Designing a minibinder for a bacterial HTH gntR-type domain-containing protein

The site on this bacterial HTH gntR-type domain-containing protein mixes hydrophobic side chains with polar and charged ones across a mostly helical surface. A binder has to cover the greasy groups while leaving their polar neighbors access to water or a hydrogen-bond partner. All structures and binding effects described here are model predictions, not experimental findings.

Target sequence: MIQIEHNSPVPIYEQLILEIERMIKSGALKENDSLPSIRQLAAQLDVAINTVARAYQELERRGVIISNGRKGTFVKHTRTTESNMRDFKEMIIELIKQGLDKKEIEQTFNNSINQIFN

Starting binder, 88 residues: SGRIFAMVFAFLFRVFSNIYLDAGPGNKERRREIKKKLKKAARLFAINMGLDEDYFDDLFEEFDEADDDEEAEEVLEEIYEEMKEELA

Co-folded model of the target and the binder:
């Protein structure tokens, strides 16, 4: 349940951002969970619609939530660190099979990164 | 060997794809930056595999025309699957 303090020195829109991020970190909100509409949440918390809209816009800008129009607003599905690490390990294993030692693998990565960034 | 570098570029393409999708449609500046890296990784993959450097341009046109993140993700997955097929 999303909660705020009307008497806090922290602006309400900032409290909403922090509370939703905290709930996601704790697991109270999971990937792909539906969030209330802006109008529903504003009514539930007795706050201005524009306050909730501002918070939702910032959360979307941060990549925390996604708006799918008429389908609603959801906790964004984050590509997991586990998936990236699995793909990384598979690549390293294949490079070892190709005969590269530690230094050669490191050099290949550094050269590849340099080519992409320059 | 070009194949070794291509493997790394395919992996980096996958990482940038995930970062692009995680940034969300509201983070346009970050998405623009990551899209540049996606295109460069794909171009470098193609070059290192001995393919035409524009090998993925048609798919990037589809990516640019995607209406939502589901379509964008499908095109990014298609590019990555093609990279894996070339490496097989």
């Amino acid at each position: 349940m999303i909660q705020i303090e009307h008497n806090s020195p922290v602006p309400i829109y900032e409290q909403l951002i922090l509370e939703i991020e905290r709930m996601i970190k704790s697991g109270a909100l999971k990937e792909n969970d539906s969030l209330p509409s802006i109008r529903q949440l504003a009514a539930q918390l007795d706050v201005a619609i524009n306050t909730v809209a501002r918070a939702y816009q910032e959360l979307e800008r941060r990549g925390v939530i996604i708006s799918n129009g008429r389908k609603g607003t959801f906790v964004k599905h984050t590509r997991t660190t586990e998936s990236n690490m699995r793909d990384f390990k598979e690549m390293i294993i294949e490079l070892i099979k190709q005969g590269l030692d530690k230094k050669e693998i490191e050099q290949t990565f550094n050269n590849s990164i340099n080519q992409i960034f320059n | 060997s070009g194949r070794i570098f291509a493997m790394v570029f395919a992996f980096l393409f996958r990482v940038f794809s995930n970062i692009y999708l995680d940034a969300g449609p509201g983070n346009k500046e970050r998405r623009r930056e990551i899209k540049k890296k996606l295109k460069k990784a794909a171009r470098l993959f193609a070059i290192n595999m001995g393919l035409d450097e524009d090998y993925f341009d048609d798919l990037f046109e589809e990516f640019d025309e995607a209406d939502d993140d589901e379509e964008a993700e499908e095109v990014l997955e298609e590019i990555y699957e093609e990279m894996k097929e070339e490496l097989a």

The binder lays its first helix across the site, while its second helix meets the target's C-terminal end. Residues numbered 76 and above are the target's unless stated otherwise, and lower numbers are the binder's. Each variant is made from and compared with the parent, the best design so far.

1. Phe5Trp + Asp22Asn is predicted to bind worse. In the parent, Phe5 rests against target Thr108 and Asn111, while Asp22, at the other end of helix 1, touches Thr78 and makes backbone-mediated hydrogen bonds with Lys76 and Arg79. The variant cannot be placed reliably, so the effects of the larger ring and the lost charge remain unresolved.

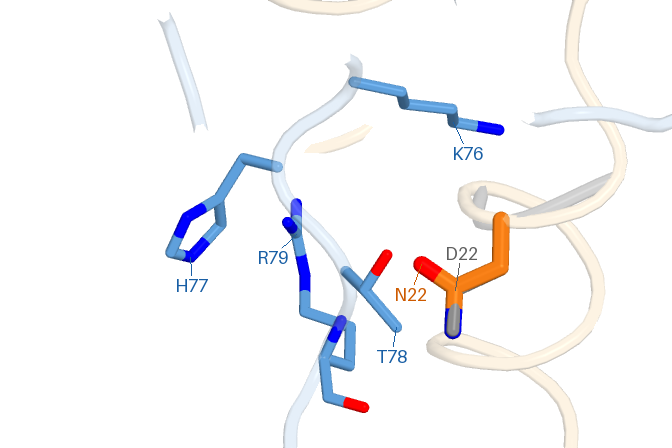
Asp22Asn is overlaid on the parent's pose, with the old side chain gray, the new one orange and target Lys76 through Arg79 blue. Dashes in these pictures mark polar contacts in a single prediction; the text counts only contacts that most of the models share.

2. Phe11Gln + Leu21Gln is computed to be unfavorable. Phe11 normally sits among target Asp87, Phe88, Met91 and Phe109, and Leu21 lies against Arg79. No dependable binding mode emerges. A polar amide is probably a poor substitute for a ring in that largely hydrophobic cluster, though either edit could contribute.

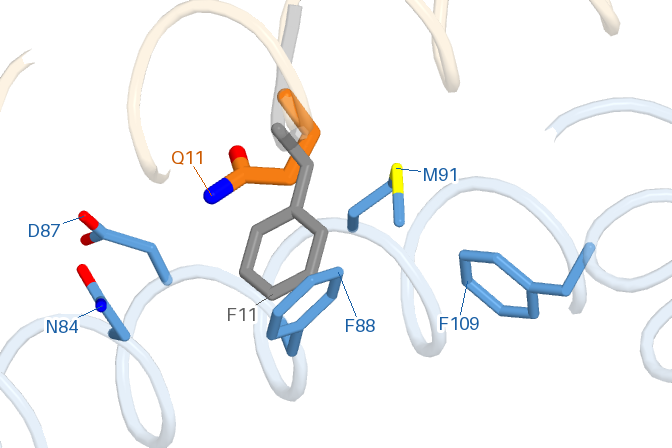
Phe11Gln is shown with target Asp87, Phe88, Met91 and Phe109.

3. Phe9Asn + Leu21Trp is predicted to diminish binding. Phe9 covers target Ser112, Gln115 and Ile116, whereas Asn9 only grazes Ser112. Trp21 keeps the Arg79 contact and adds a backbone hydrogen bond to Lys76. That bond and some new packing elsewhere apparently fail to make up for the missing ring.

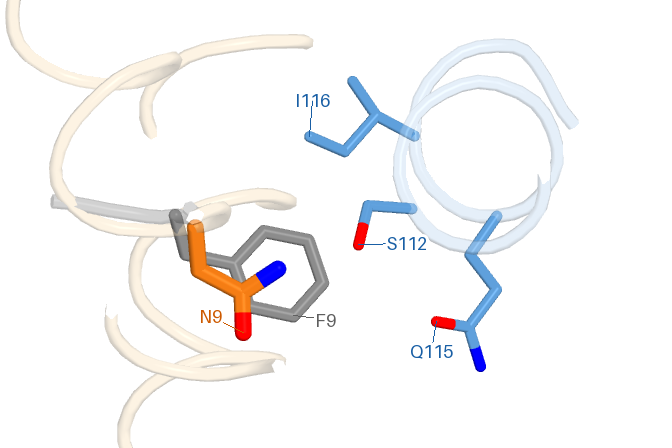
Phe9Asn appears beside target Ser112, Gln115 and Ile116.

4. Ile4Ala + Phe5Tyr is predicted to bind better and becomes the parent. Tyr5 retains the packing against target Thr108 and Asn111 and adds a hydrogen bond to Asn111. Ala4 trades isoleucine's contact with Leu100 for light touches in that area. A hydroxyl-bearing ring plausibly suits these polar neighbors, but neither edit is tested alone.

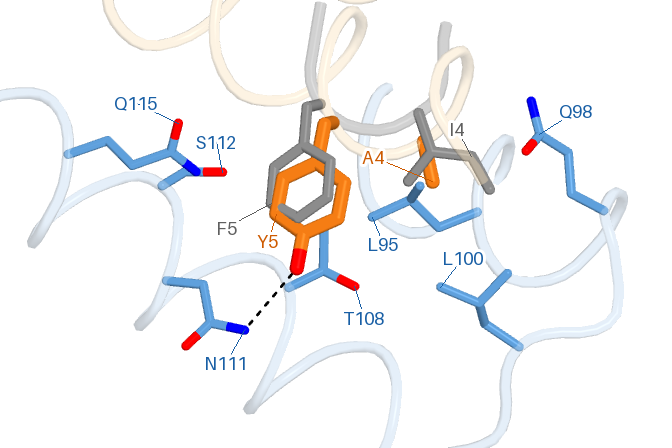
Ile4Ala + Phe5Tyr is shown with target Leu100, Thr108 and Asn111.

5. Val8Leu + Phe11Glu is computed to be strongly unfavorable. The parent's Val8 nestles against target Met91, Phe109 and Ser112, sharing the first two with Phe11. The variant has no trustworthy pose. Burying a carboxylate near Asp87 is a likely cost, and leucine may add crowding.

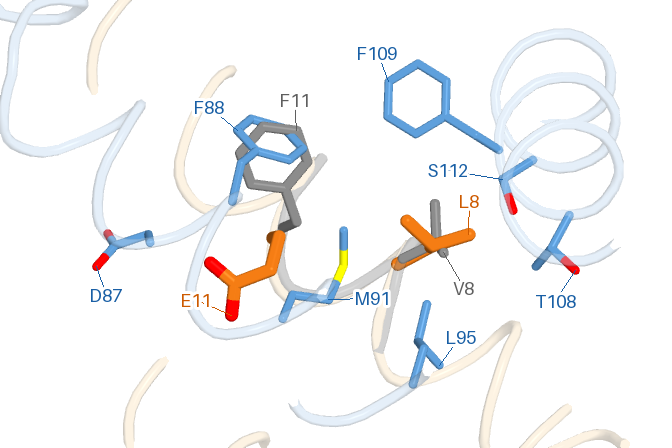
Target Asp87, Met91, Phe109 and Ser112 are drawn around Val8Leu + Phe11Glu.

6. Ala4Phe + Val8Glu + Phe11Leu is predicted to bind far worse. Three successive turns of helix 1 change, bringing bulk near target Leu100, charge near Met91 and a smaller side chain near Phe88. Any of these could disturb the fit, and there is no reliable complex to distinguish them.

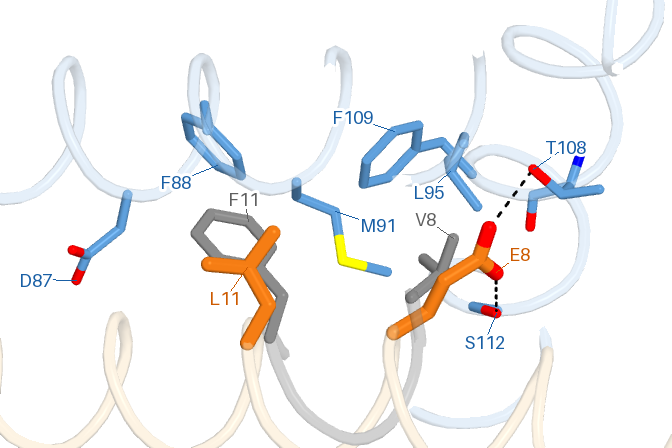
Val8Glu + Phe11Leu appears with target Phe88, Met91 and Phe109.

7. Arg3Gln + Val15Ser is computed to be roughly neutral, and the parent stays. Gln3 only brushes target Gln98, which Arg3 leans against, and Ser15 loses valine's faint contact with Asn84. Neither original contact seems to contribute much.

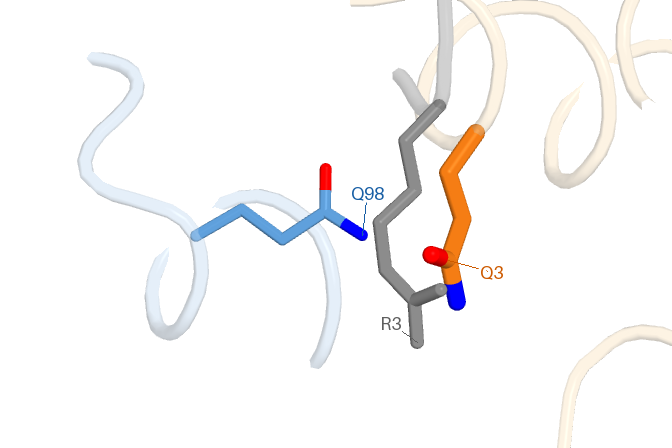
Arg3Gln is shown next to target Gln98.

8. Phe9Leu + Leu12Ile + Leu44Ala is predicted to diminish binding sharply. In the parent, Phe9 and helix 2's Leu44 both meet target Gln115, while Leu12 skims Phe109, Ser112 and Ile116. The variant's placement is uncertain. Shrinking two side chains and reshaping a third may erode the surface that receives the target's last helix.

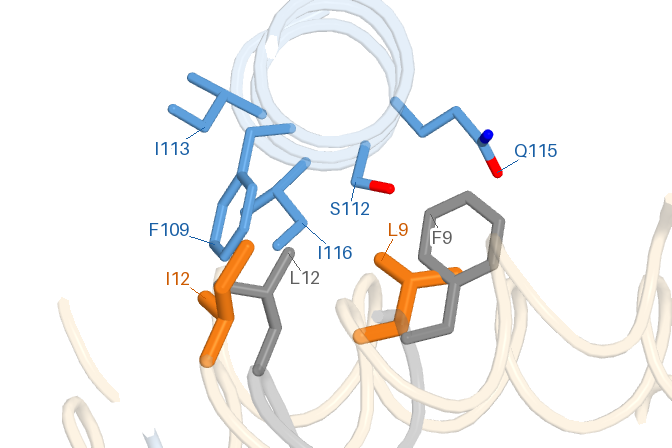
Phe9Leu + Leu12Ile is drawn with target Ser112, Gln115 and Ile116.

9. Ser1Arg + Val8Glu is computed to be unfavorable. Arg1 loses serine's slight touch on target Gln98. Glu8 fits among Met91, Leu95 and Phe109 and hydrogen-bonds to Thr108, Ser112 and the Phe109 backbone. Those bonds probably do not repay the cost of stripping water from a charged group.

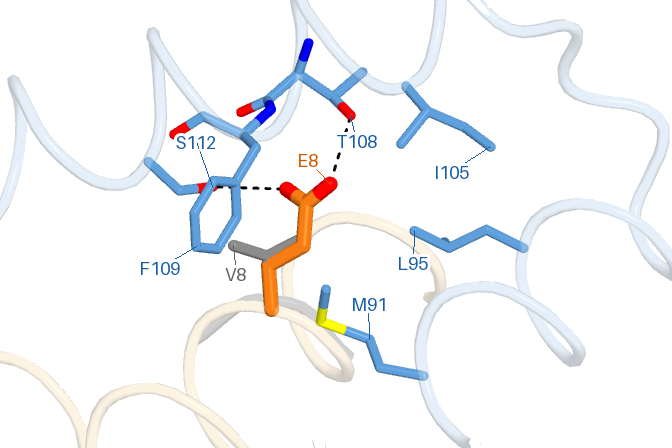
Val8Glu sits among target Met91, Leu95, Thr108, Phe109 and Ser112.

10. With Arg3Leu + Phe9Gly + Asp22Thr, the design is predicted to bind worse. Leu3 still meets target Gln98, and position 22 remains only loosely engaged. Gly9 gives up all of the ring's contacts, and Lys40 and Leu44 lose their hold on Gln115. Glycine, which also tends to destabilize helices, is the likeliest cause.

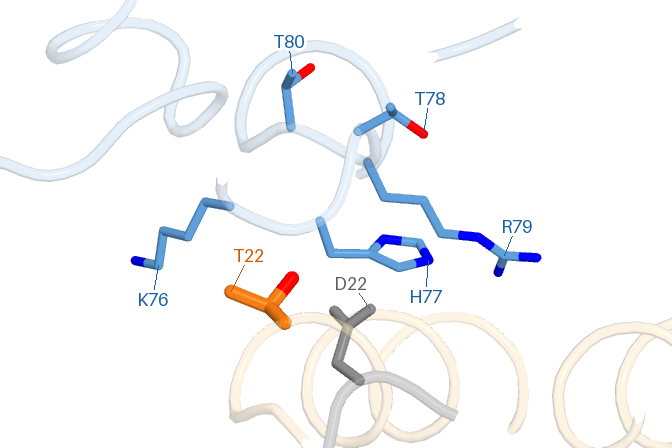
Asp22Thr appears beside target Lys76 through Thr80.

11. Val8Ile + Phe11His is predicted to diminish binding. Ile8 keeps valine's contacts and also reaches target Leu95 and Thr108, but His11 no longer meets Phe109. The smaller, more polar ring may cost more than the extra packing returns, although isoleucine could itself be too bulky.

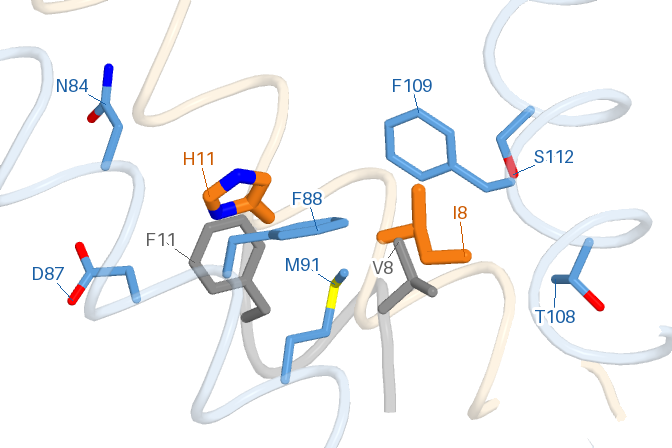
Val8Ile + Phe11His is shown with target Phe88, Met91, Thr108 and Phe109.

12. Arg3Leu + Lys37Pro + Ala41Leu is computed to be unfavorable. Leu3 preserves the contact with target Gln98. In helix 2, Lys37 lies along Ile116 and Phe117, whereas proline scarcely reaches Ile116. Leu41 now presses on Ile116, but Phe9 and Phe16 lose it. Proline may distort the helix, and leucine may displace existing packing.

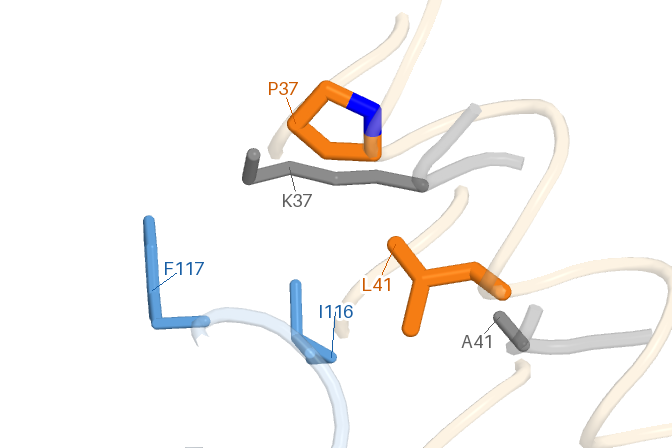
Lys37Pro + Ala41Leu is drawn with target Ile116 and Phe117.

13. Phe9Tyr + Lys40Asn is predicted to bind worse. Tyr9 holds target Ser112 and Ile116 but loses Gln115. Asn40 hydrogen-bonds to the backbone of Gln115 and Ile116, giving up lysine's bond to Asn118 and its packing against Ile116. Both edits thin the coverage of the target's end, which may explain the result.

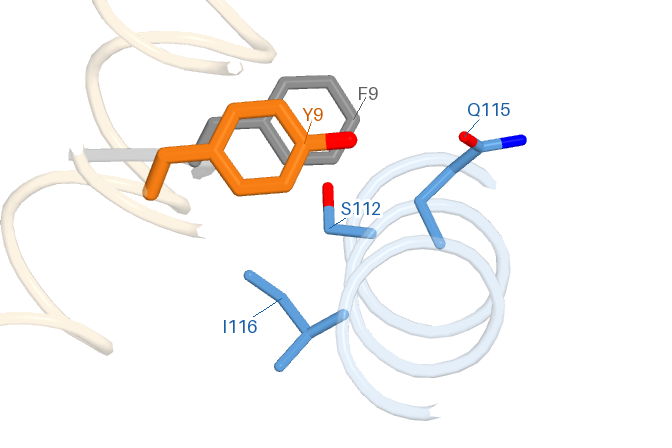
Phe9Tyr appears with target Ser112, Gln115 and Ile116.

14. Lys37Asp + Leu44Glu + Phe60Leu is predicted to diminish binding. The short Asp37 keeps target Ile116 but loses Phe117, while Glu44 adds a hydrogen bond to its existing partner Gln115. Acidic groups may be ill-suited to this hydrophobic end. Position 60, in helix 3, has no stable target contact either way, so any effect there is presumably indirect.

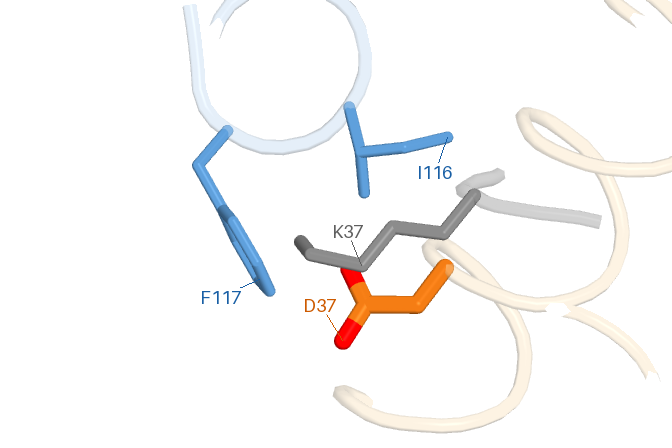
Lys37Asp is shown beside target Ile116 and Phe117.

15. Phe11Leu + Asn18Ser is computed to be unfavorable. Leu11 touches target Asp87, Phe88 and Met91 but falls short of Phe109. Ser18 keeps the hydrogen bond to Asn84 and loses contact with Thr80. Hydrophobicity alone may be insufficient at position 11, though the second edit clouds that reading.

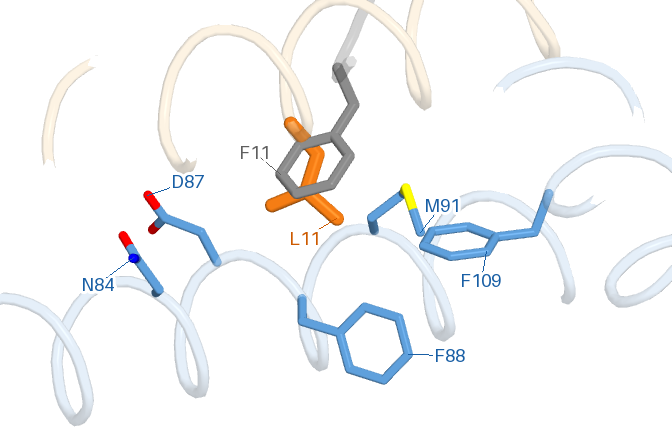
Target Asp87, Phe88, Met91 and Phe109 are drawn around Phe11Leu.

16. Phe11Leu + Val15Ser is predicted to bind far worse. It removes both the ring that reaches target Phe109 and the valine near Asn84, and no credible pose results. Val15Ser is tolerated in variant 7, so it may matter more once packing a turn away is weakened.

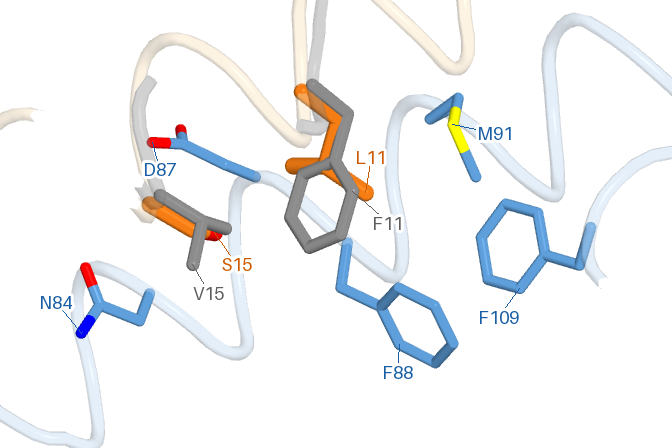
Phe11Leu + Val15Ser appears with target Asn84, Phe88 and Phe109.

17. Val15Tyr + Lys37Arg is predicted to boost binding, and both edits carry forward. Tyr15 settles against target Asn84, which valine hardly reaches, and Arg37 maintains the contacts with Ile116 and Phe117. Leu12 and Leu44 gain hydrophobic packing, while Lys40 loses its bond to Gln115. Fuller coverage is a plausible explanation, with the credit unresolved between the edits.

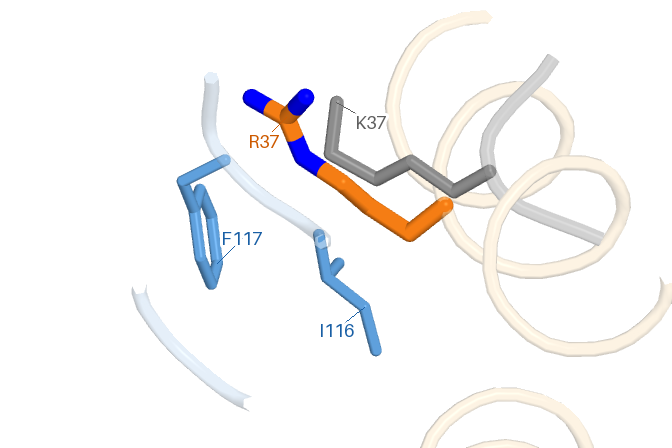
Lys37Arg is drawn beside target Ile116 and Phe117.

18. Met7Ile + Ile19Asp + Arg37Tyr is computed to be favorable and becomes the parent. Ile7 adds target Met91 to methionine's contacts with Glu94, Leu95 and Gln98. Asp19 lightly touches Thr80, where isoleucine has no lasting contact. Tyr37 covers Ile116 and Phe117, and Lys40 regains its bond to Gln115. Moving hydrophobic surface onto the contact face may help, though no edit is isolated.

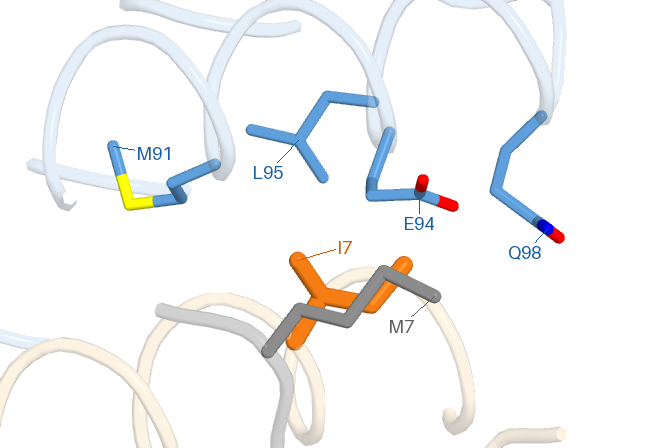
Met7Ile is shown with target Met91, Glu94, Leu95 and Gln98.

19. Phe11Trp + Phe16Met is predicted to bind worse. Trp11 keeps all four of phenylalanine's partners, while Met16 only skims target Ile116 and Phe117, where Phe16 packs against Ile116. The looser contact may be responsible, or tryptophan may fit less comfortably than its contacts suggest.

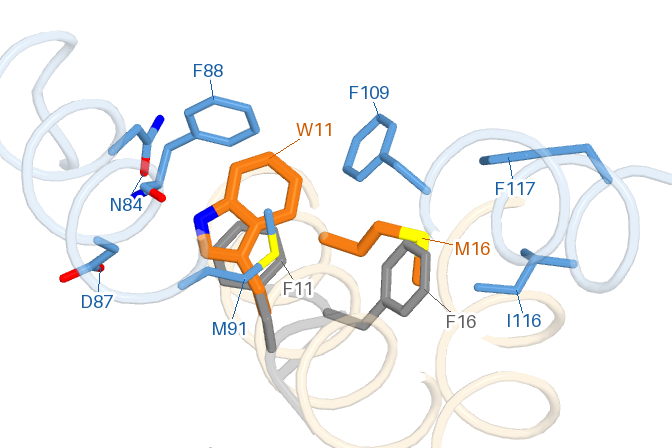
Phe11Trp + Phe16Met appears with target Phe88, Phe109, Ile116 and Phe117.

The best design is variant 18, which is predicted to bind far better than the start. It carries Ile4Ala + Phe5Tyr + Met7Ile + Val15Tyr + Ile19Asp + Lys37Tyr.

Final sequence: SGRAYAIVFAFLFRYFSNDYLDAGPGNKERRREIKKYLKKAARLFAINMGLDEDYFDDLFEEFDEADDDEEAEEVLEEIYEEMKEELA

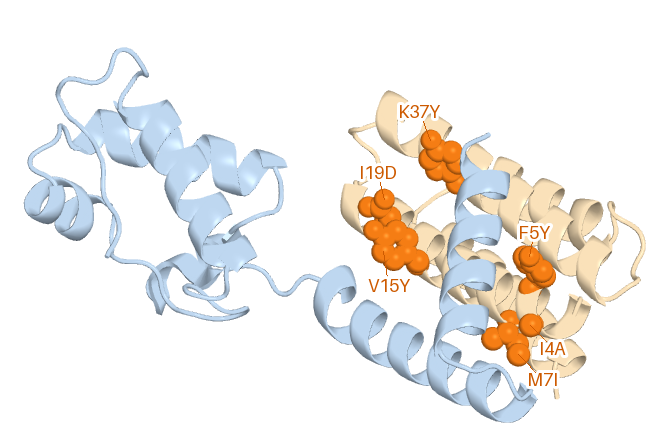
The final complex shows the target in pale blue and the binder in pale orange, with side chains that differ from the start as orange spheres.

The predictions favor a hydrophobic face on binder helix 1. At its center, Val8 and Phe11 share target Met91 and Phe109, with Ile7 alongside. Phe9 and Phe16 cover Ile116. Every variant that replaces Val8, Phe9 or Phe11 is predicted to bind worse, although each contains more than one edit.

Around that core, the favored designs pair polar target residues with side chains that can pack or hydrogen-bond: Tyr5 at Asn111, beside a small Ala4, and Tyr15 and Asn18 at Asn84. On helix 2, they have a long or aromatic residue at position 37 to span Ile116 and Phe117, and Lys40 to reach the target's terminal backbone.

The predictions argue against charge at positions 8 and 11, smaller or more polar replacements for the core rings, and proline or aspartate at position 37. Extra hydrogen bonds appear to be a poor bargain when they require burying a charge.